Interviewer: The target is peptidyl-prolyl cis-trans isomerase C, with this sequence: MANKVKASHILVDKHSQAEKIHDQVTKHNFSNLAKNFSTCPSRKKGGNLGEFGRGQMVKEFDKVVFAMEVGEISKPVKTKFGYHIIMRTK

The starting binder is a nanobody: EVQLAESGGGLVEPGGSLRLSCAASGRLSDYPPVGWGRQAPGKQRELVATISRDGSTDYVDSVKGRFTISRDNAKNTVYLQMNSLKPEDTAVYYCNASKLNENGAVQDSWGQGTQVTVSS

Structure prediction before any mutation:
């Protein structure tokens, strides 16, 4: 129960695509960018992943999101699924 | 949900080679990373090789330089070329396909396994 967060993400296949998204992403447009570009099923919810604890996500994602401040948007994070842009919302 | 069927296992001498194949019943392209795991007697299954959608590969140190993973999305098939085999490679080898669900959690699919035995 301690160390739960809420976050959204945009998942893309290529590093260059993730960099372009990161260059233009804001809290305001994050949901639309996810719906338009993300390859994760969460795209239909604007990238919203809901609330989760440590160990529920892939290790590289988990390590980054639990170190982020609320309101922060990450640089691209590489996992075996591709490149993630992460926004921590709580 | 993809179904996975492994083949190509068998008995081989130390230093020999085997090529494992994994046929998928669904669209393998829906599973960005695919991989191979193995389970030796009395041990937990470990993922030993993965290949991402962009073609990047990752291997555990014990097989690096000896094993090569590849995928052919058009044929719905994953391969594991195993060279310079050692007795410690003896295990049941399982094909793996992974994807994220709508909440970002990992969903894994595993095949039934194919036995690889390396002994003199």
């Amino acid at each position: 129960m301690a160390n739960k967060v809420k976050a959204s993400h945009i998942l893309v296949d290529k590093h260059s695509q993730a960099e372009k998204i990161h260059d233009q992403v804001t809290k305001h447009n994050f949901s639309n960018l996810a719906k338009n570009f993300s390859t994760c099923p969460s795209r239909k919810k604007g990238g919203n992943l809901g609330e989760f604890g440590r160990g529920q996500m892939v290790k590289e994602f988990d390590k980054v999101v639990f170190a982020m401040e609320v309101g922060e948007i990450s640089k691209p994070v590489k996992t075996k699924f591709g490149y993630h842009i992460i926004m921590r919302t709580k | 949900e993809v179904q996975l069927a492994e083949s190509g296992g068998g008995l081989v001498e130390p230093g020999g080679s085997l090529r494992l194949s994994c046929a998928a019943s669904g669209r393998l392209s829906d599973y960005p990373p695919v991989g191979w795991g193995r389970q030796a007697p009395g041990k937990q299954r470990e993922l030993v090789a993965t290949i991402s959608r962009d073609g990047s590969t990752d291997y555990v140190d014990s097989v690096k330089g000896r094993f090569t993973i590849s995928r052919d999305n058009a044929k719905n098939t994953v391969y594991l070329q195993m060279n310079s085999l050692k007795p410690e490679d003896t295990a049941v080898y399982y094909c793996n396909a992974s994807k994220l669900n709508e909440n970002g959690a990992v969903q894994d699919s595993w095949g039934q396994g194919t036995q690889v035995t390396v002994s003199s």

With each chain numbered sequentially, how does it sit?

Designer: The structures and binding changes are all computed, with nothing measured in a lab. Binder residues Pro33 in CDR1 and Ser98, Leu100 and Val106 in CDR3 gather around target Phe81. In CDR2, Arg53 forms a salt bridge with target Asp13, and Ser52 hydrogen-bonds to the backbone of target Lys80. This design is our first reference, replaced whenever a variant outperforms it.

Interviewer: Is predicted binding lost with Ser56Tyr in CDR2?

Designer: Yes, it declines. Serine has no stable partner, while tyrosine rests against target Lys78. That added contact doesn't explain the decline.

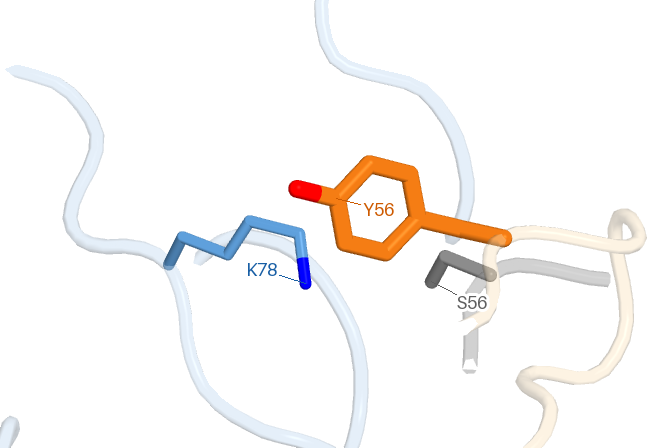
Ser56Tyr beside target Lys78, with the old side chain gray, the new one orange and target residues blue. Throughout, dashed lines are the polar contacts of just the one model drawn; the text follows the consensus of the predictions, so the two can differ.

Interviewer: Is Pro33Tyr harmful or helpful to the modelled complex?

Designer: Very harmful. Proline fits against target Lys80 and Phe81, but with tyrosine the nanobody cannot be placed reliably. The large ring probably lacks room.

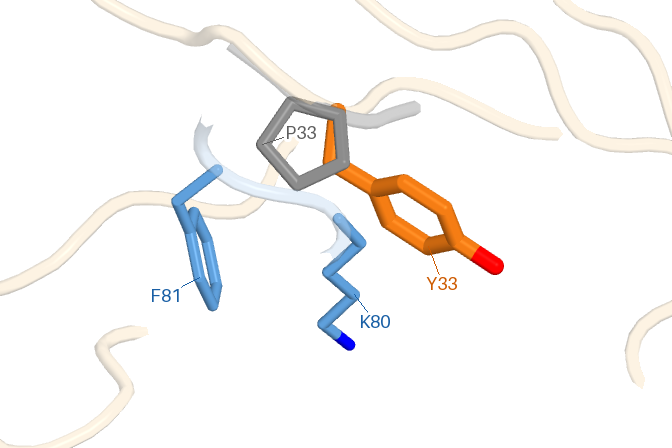
Pro33Tyr with target Lys80 and Phe81.

Interviewer: Does Arg53Asp undermine what the reference does well?

Designer: Yes, it undermines predicted binding. The salt bridge to target Asp13 disappears, and aspartate finds no lasting contact. A negative side chain is presumably a poor match for that acidic neighbour.

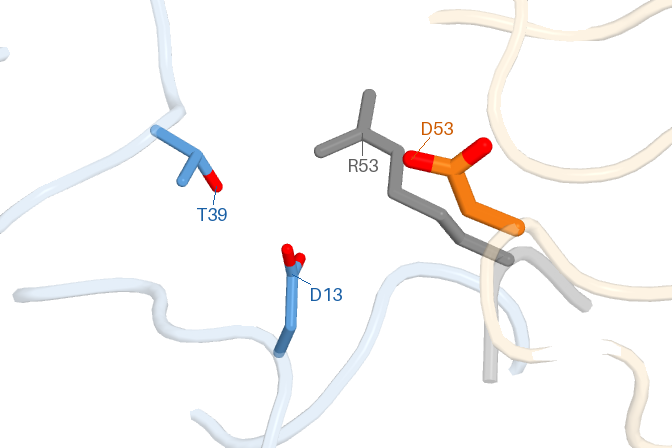
Arg53Asp with target Asp13 and Thr39.

Interviewer: Is Pro33Glu bad news for binding?

Designer: Yes, predicted binding suffers. Glutamate stays against target Lys80 and adds a salt bridge to it, but loses proline's contact with Phe81. Touching that ring may matter more than pairing charges here.

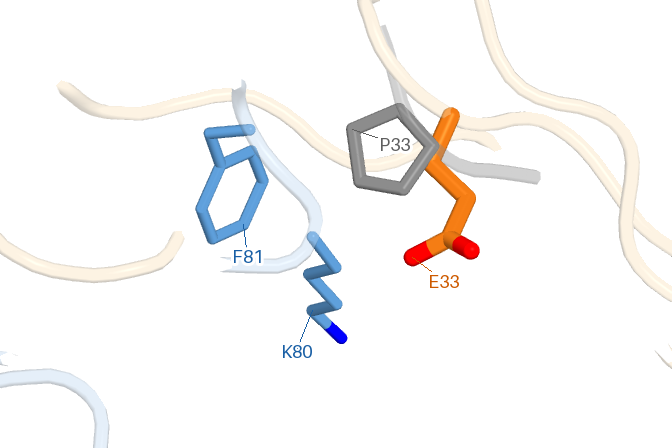
Pro33Glu with target Lys80 and Phe81.

Interviewer: Does a variant with Asp54Ala, Asn103Tyr and Val106Ala hold on as well as before?

Designer: Yes, about as well in the prediction, so the reference stays. Position 54 loses a faint contact with target Asp13. Tyr103 trades a hydrogen bond to target Lys45 for a brush with Leu49 and Met57, and Ala106 keeps target Phe81 but leaves Val58. Individual effects could be small or could cancel.

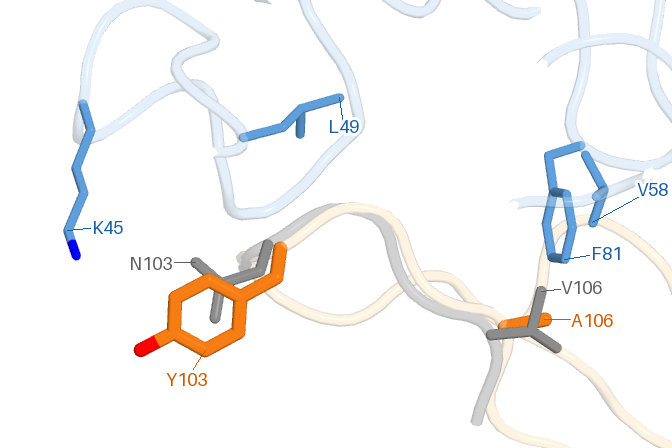
Asn103Tyr and Val106Ala with target Lys45, Leu49, Val58 and Phe81.

Interviewer: Does binding rise after Pro33Ala, Lys99Arg and Asn103Tyr together?

Designer: Yes, it is predicted to rise, and this becomes the reference. Ala33 keeps proline's contacts with target Lys80 and Phe81, and position 99 still just grazes Phe81. Tyr103 loses the hydrogen bond, lightly touching target Lys45, Leu49 and Met57. Binder Ser52 and Ser56 also gain hydrogen bonds to target Lys78. No single mutation can take the credit.

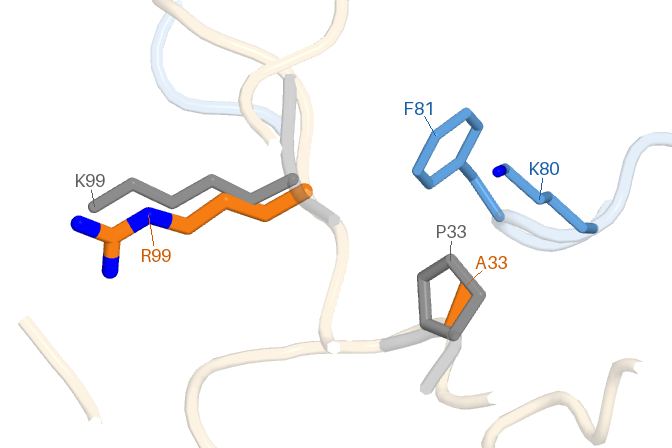
Pro33Ala and Lys99Arg with target Lys80 and Phe81.

Interviewer: Is binding lost with Arg53Lys?

Designer: Yes, computed binding declines. Arginine lies against target Asp13 and forms a salt bridge, whereas lysine hardly reaches it. Both new hydrogen bonds to target Lys78 go too. Positive charge alone seems insufficient without arginine's reach and broad, flat tip.

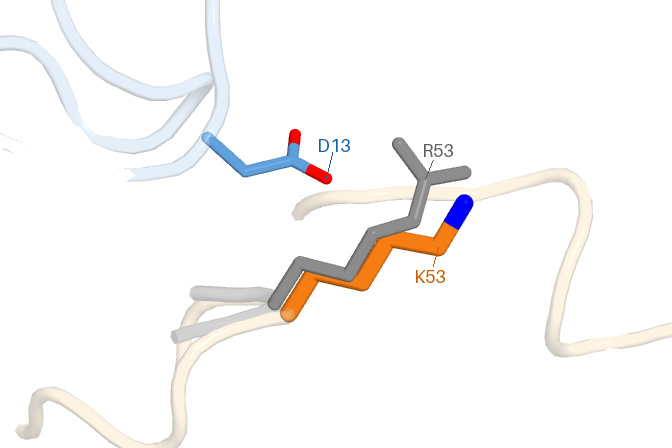
Arg53Lys with target Asp13.

Interviewer: Is Asp54Ala by itself harmful or helpful?

Designer: Helpful, the prediction says, and it joins the reference. Aspartate only skims target Asp13 and Tyr83, while alanine settles against Asp13. Removing a negative charge beside another plausibly outweighs the loss of binder Ser52's hydrogen bonds to target Lys78 and the Lys80 backbone.

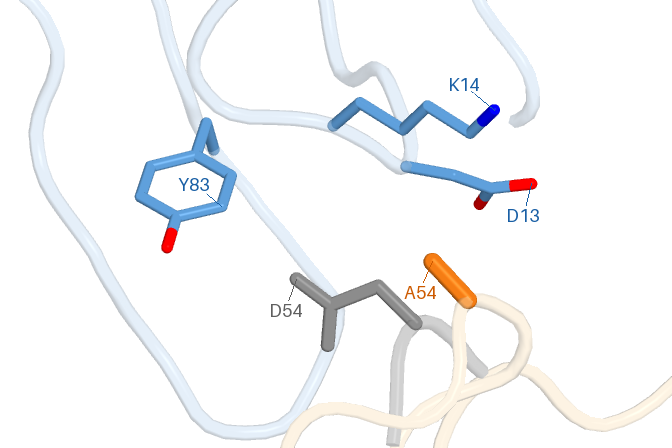
Asp54Ala with target Asp13, Lys14 and Tyr83.

Interviewer: Does Leu100Ile undermine the new reference?

Designer: Yes, predicted binding weakens. Leucine contacts target Phe81, and isoleucine adds Leu11 and Cys40, so the contacts offer no clear cause. Branching nearer the backbone may suit this loop less well.

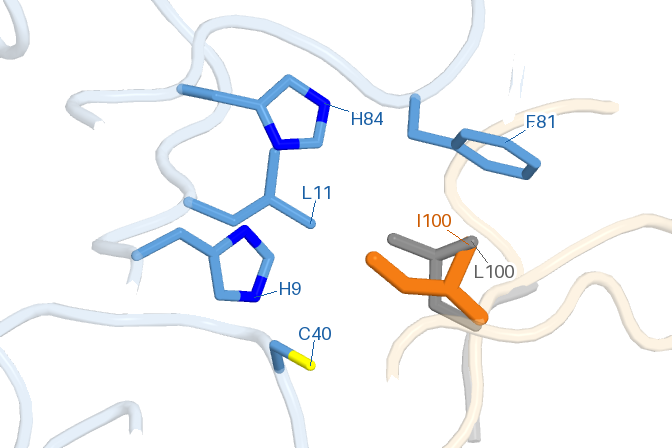
Leu100Ile with target His9, Leu11, Cys40, Phe81 and His84.

Interviewer: Is combining Arg53Lys, Leu100Phe and Ala105Arg bad news?

Designer: Yes, modelled binding suffers badly. Lys53 loses target Asp13. Phe100 extends beyond target Phe81 to Leu11, Cys40 and Pro41, while binder Glu102 leaves Pro41. In CDR3, Arg105 swaps a slight touch on target Met57 for a hydrogen bond to the Leu49 backbone, and binder Ser98 and Asp108 gain polar contacts with target Lys80. Arg53Lys is unfavorable alone, but the others' shares are unknown.

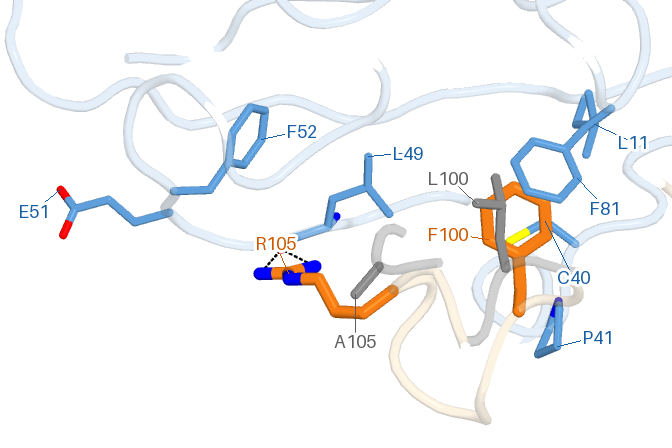
Leu100Phe and Ala105Arg with target residues including Leu11, Cys40, Pro41, Leu49 and Phe81.

Interviewer: Does the Asp108Trp variant hold on as well as the reference?

Designer: No, its predicted hold is much weaker. Either side chain at this CDR3 position only brushes target Lys80, but binder Ala54 loses its fit against target Asp13. Replacing a complementary charge with a bulky ring may shift the whole nanobody.

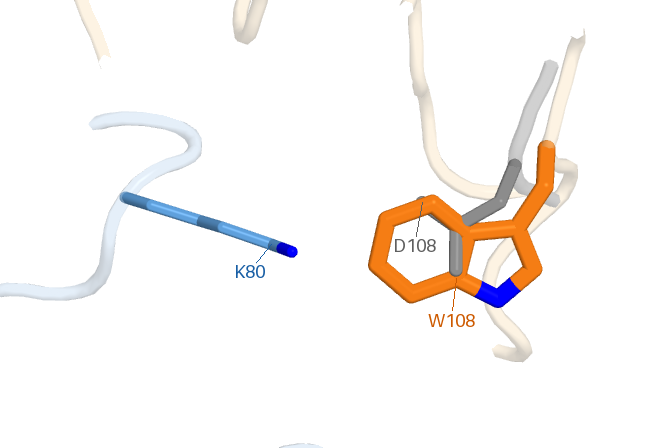
Asp108Trp with target Lys80.

Interviewer: Does computed binding rise after Ser98Arg?

Designer: No, it falls sharply. Arginine keeps serine's contact with target Phe81 but brings positive charge close to Lys80, and binder Ala54 again comes off target Asp13. Repulsion and crowding are both plausible.

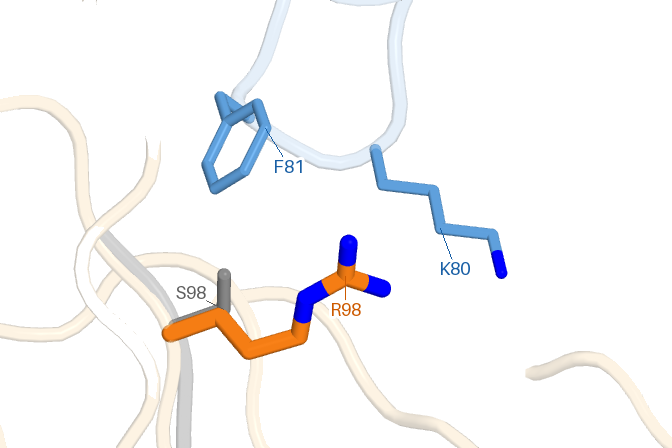
Ser98Arg with target Lys80 and Phe81.

Interviewer: Is binding lost with Arg53Lys, Ser56Leu and Ser98Arg?

Designer: Yes, predicted binding declines steeply. In the reference, these positions respectively pair with target Asp13, graze Lys78 and lean on Phe81. The variant has no dependable placement, so its contacts can't be read. Two of these mutations are unfavorable alone, and Ser56Leu's effect remains unknown.

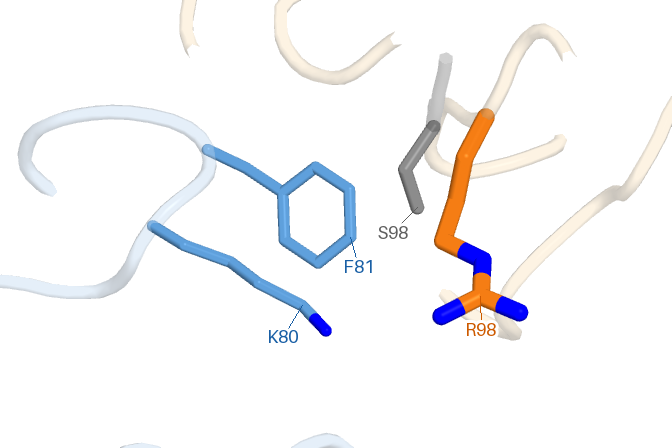
Ser98Arg in the combined variant, with target Lys80 and Phe81.

Interviewer: Are Tyr103Leu, Ala105His and Val106Tyr together harmful or helpful?

Designer: Very harmful to the modelled complex. Position 103 keeps faint contacts with target Leu49 and Met57 but loses Lys45. His105 presses on target Met57, which alanine only skims, and Tyr106 adds target Val58 to Phe81. Binder Ser98 gains a hydrogen bond to target Lys80, while Glu102 and Asp108 gain salt bridges to target Lys44 and Lys80. These gains leave the drop unexplained, though extra bulk in CDR3 is a possibility.

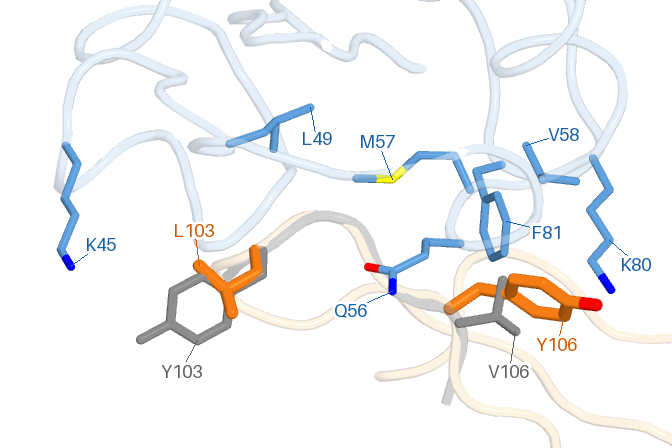
Val106Tyr and Tyr103Leu with target residues including Lys45, Leu49, Met57, Val58 and Phe81.

Interviewer: Does Val106Ala alone undermine what the reference does well?

Designer: No, it is predicted to build on it, and it is carried forward. Valine sits against target Phe81, while alanine only lightly meets Val58 and Phe81. A smaller side chain may let neighbouring residues settle better. The same mutation is part of the earlier neutral combination, so its benefit may depend on context.

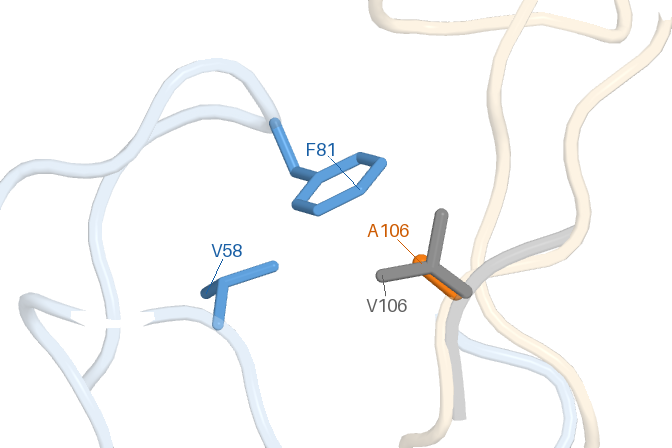
Val106Ala with target Val58 and Phe81.

Interviewer: Is Arg53Gln bad news for binding?

Designer: Yes, it is expected to suffer. Uncharged glutamine cannot keep arginine's salt bridge with target Asp13 and makes no consistent contact instead. As with aspartate and lysine, this suggests that both charge and shape matter.

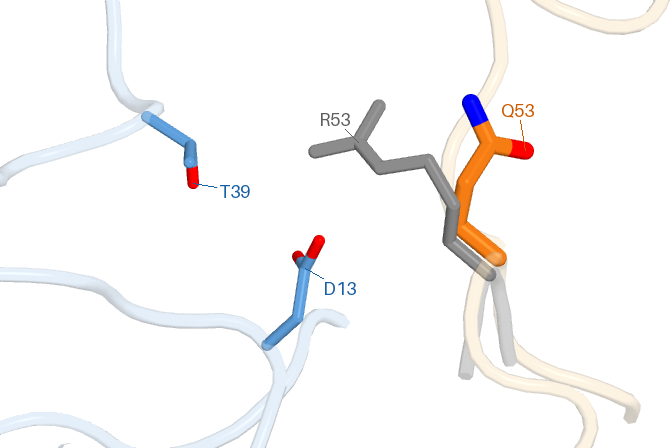
Arg53Gln with target Asp13 and Thr39.

Interviewer: Which design comes out best overall?

Designer: The one carrying Pro33Ala, Asp54Ala, Lys99Arg, Asn103Tyr and Val106Ala. Its interface is confidently modelled, and its predicted binding is far better than the starting design's.

Its sequence is: EVQLAESGGGLVEPGGSLRLSCAASGRLSDYPAVGWGRQAPGKQRELVATISRAGSTDYVDSVKGRFTISRDNAKNTVYLQMNSLKPEDTAVYYCNASRLNEYGAAQDSWGQGTQVTVSS

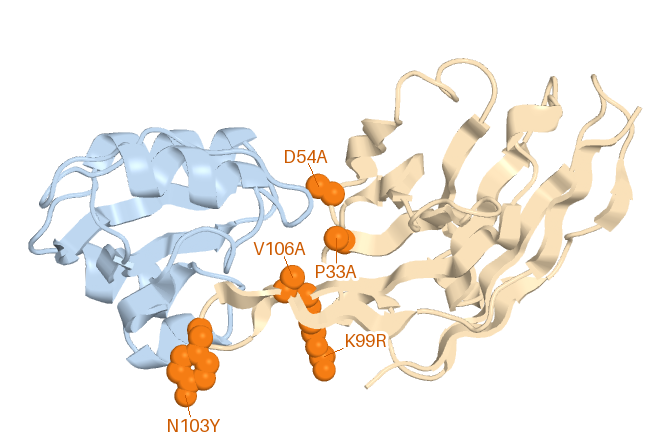
The final complex, with the target pale blue, the binder pale orange and side chains that differ from the start as orange spheres.

Interviewer: What does this target want from a binder?

Designer: The predictions favor a close fit around target Phe81, supplied by binder Pro32, Ala33, Ser98 and Leu100. They favor small side chains at 33, 98 and 106, and leucine over isoleucine at 100, which also meets target Cys40. At target Asp13, they favor arginine at binder position 53, with a small, uncharged alanine at 54. Binder Asp108 offers a negative charge to target Lys80, and Glu102 rests on target Pro41. Binder Arg99 and Tyr103 are retained, but their separate value is unknown.

The things to avoid are replacing Arg53, keeping an acid at 54, putting arginine at 98 near target Lys80, and placing large rings at 33 or 108. Extra contacts alone are a poor guide, since several variants gain them and are still predicted to bind less well.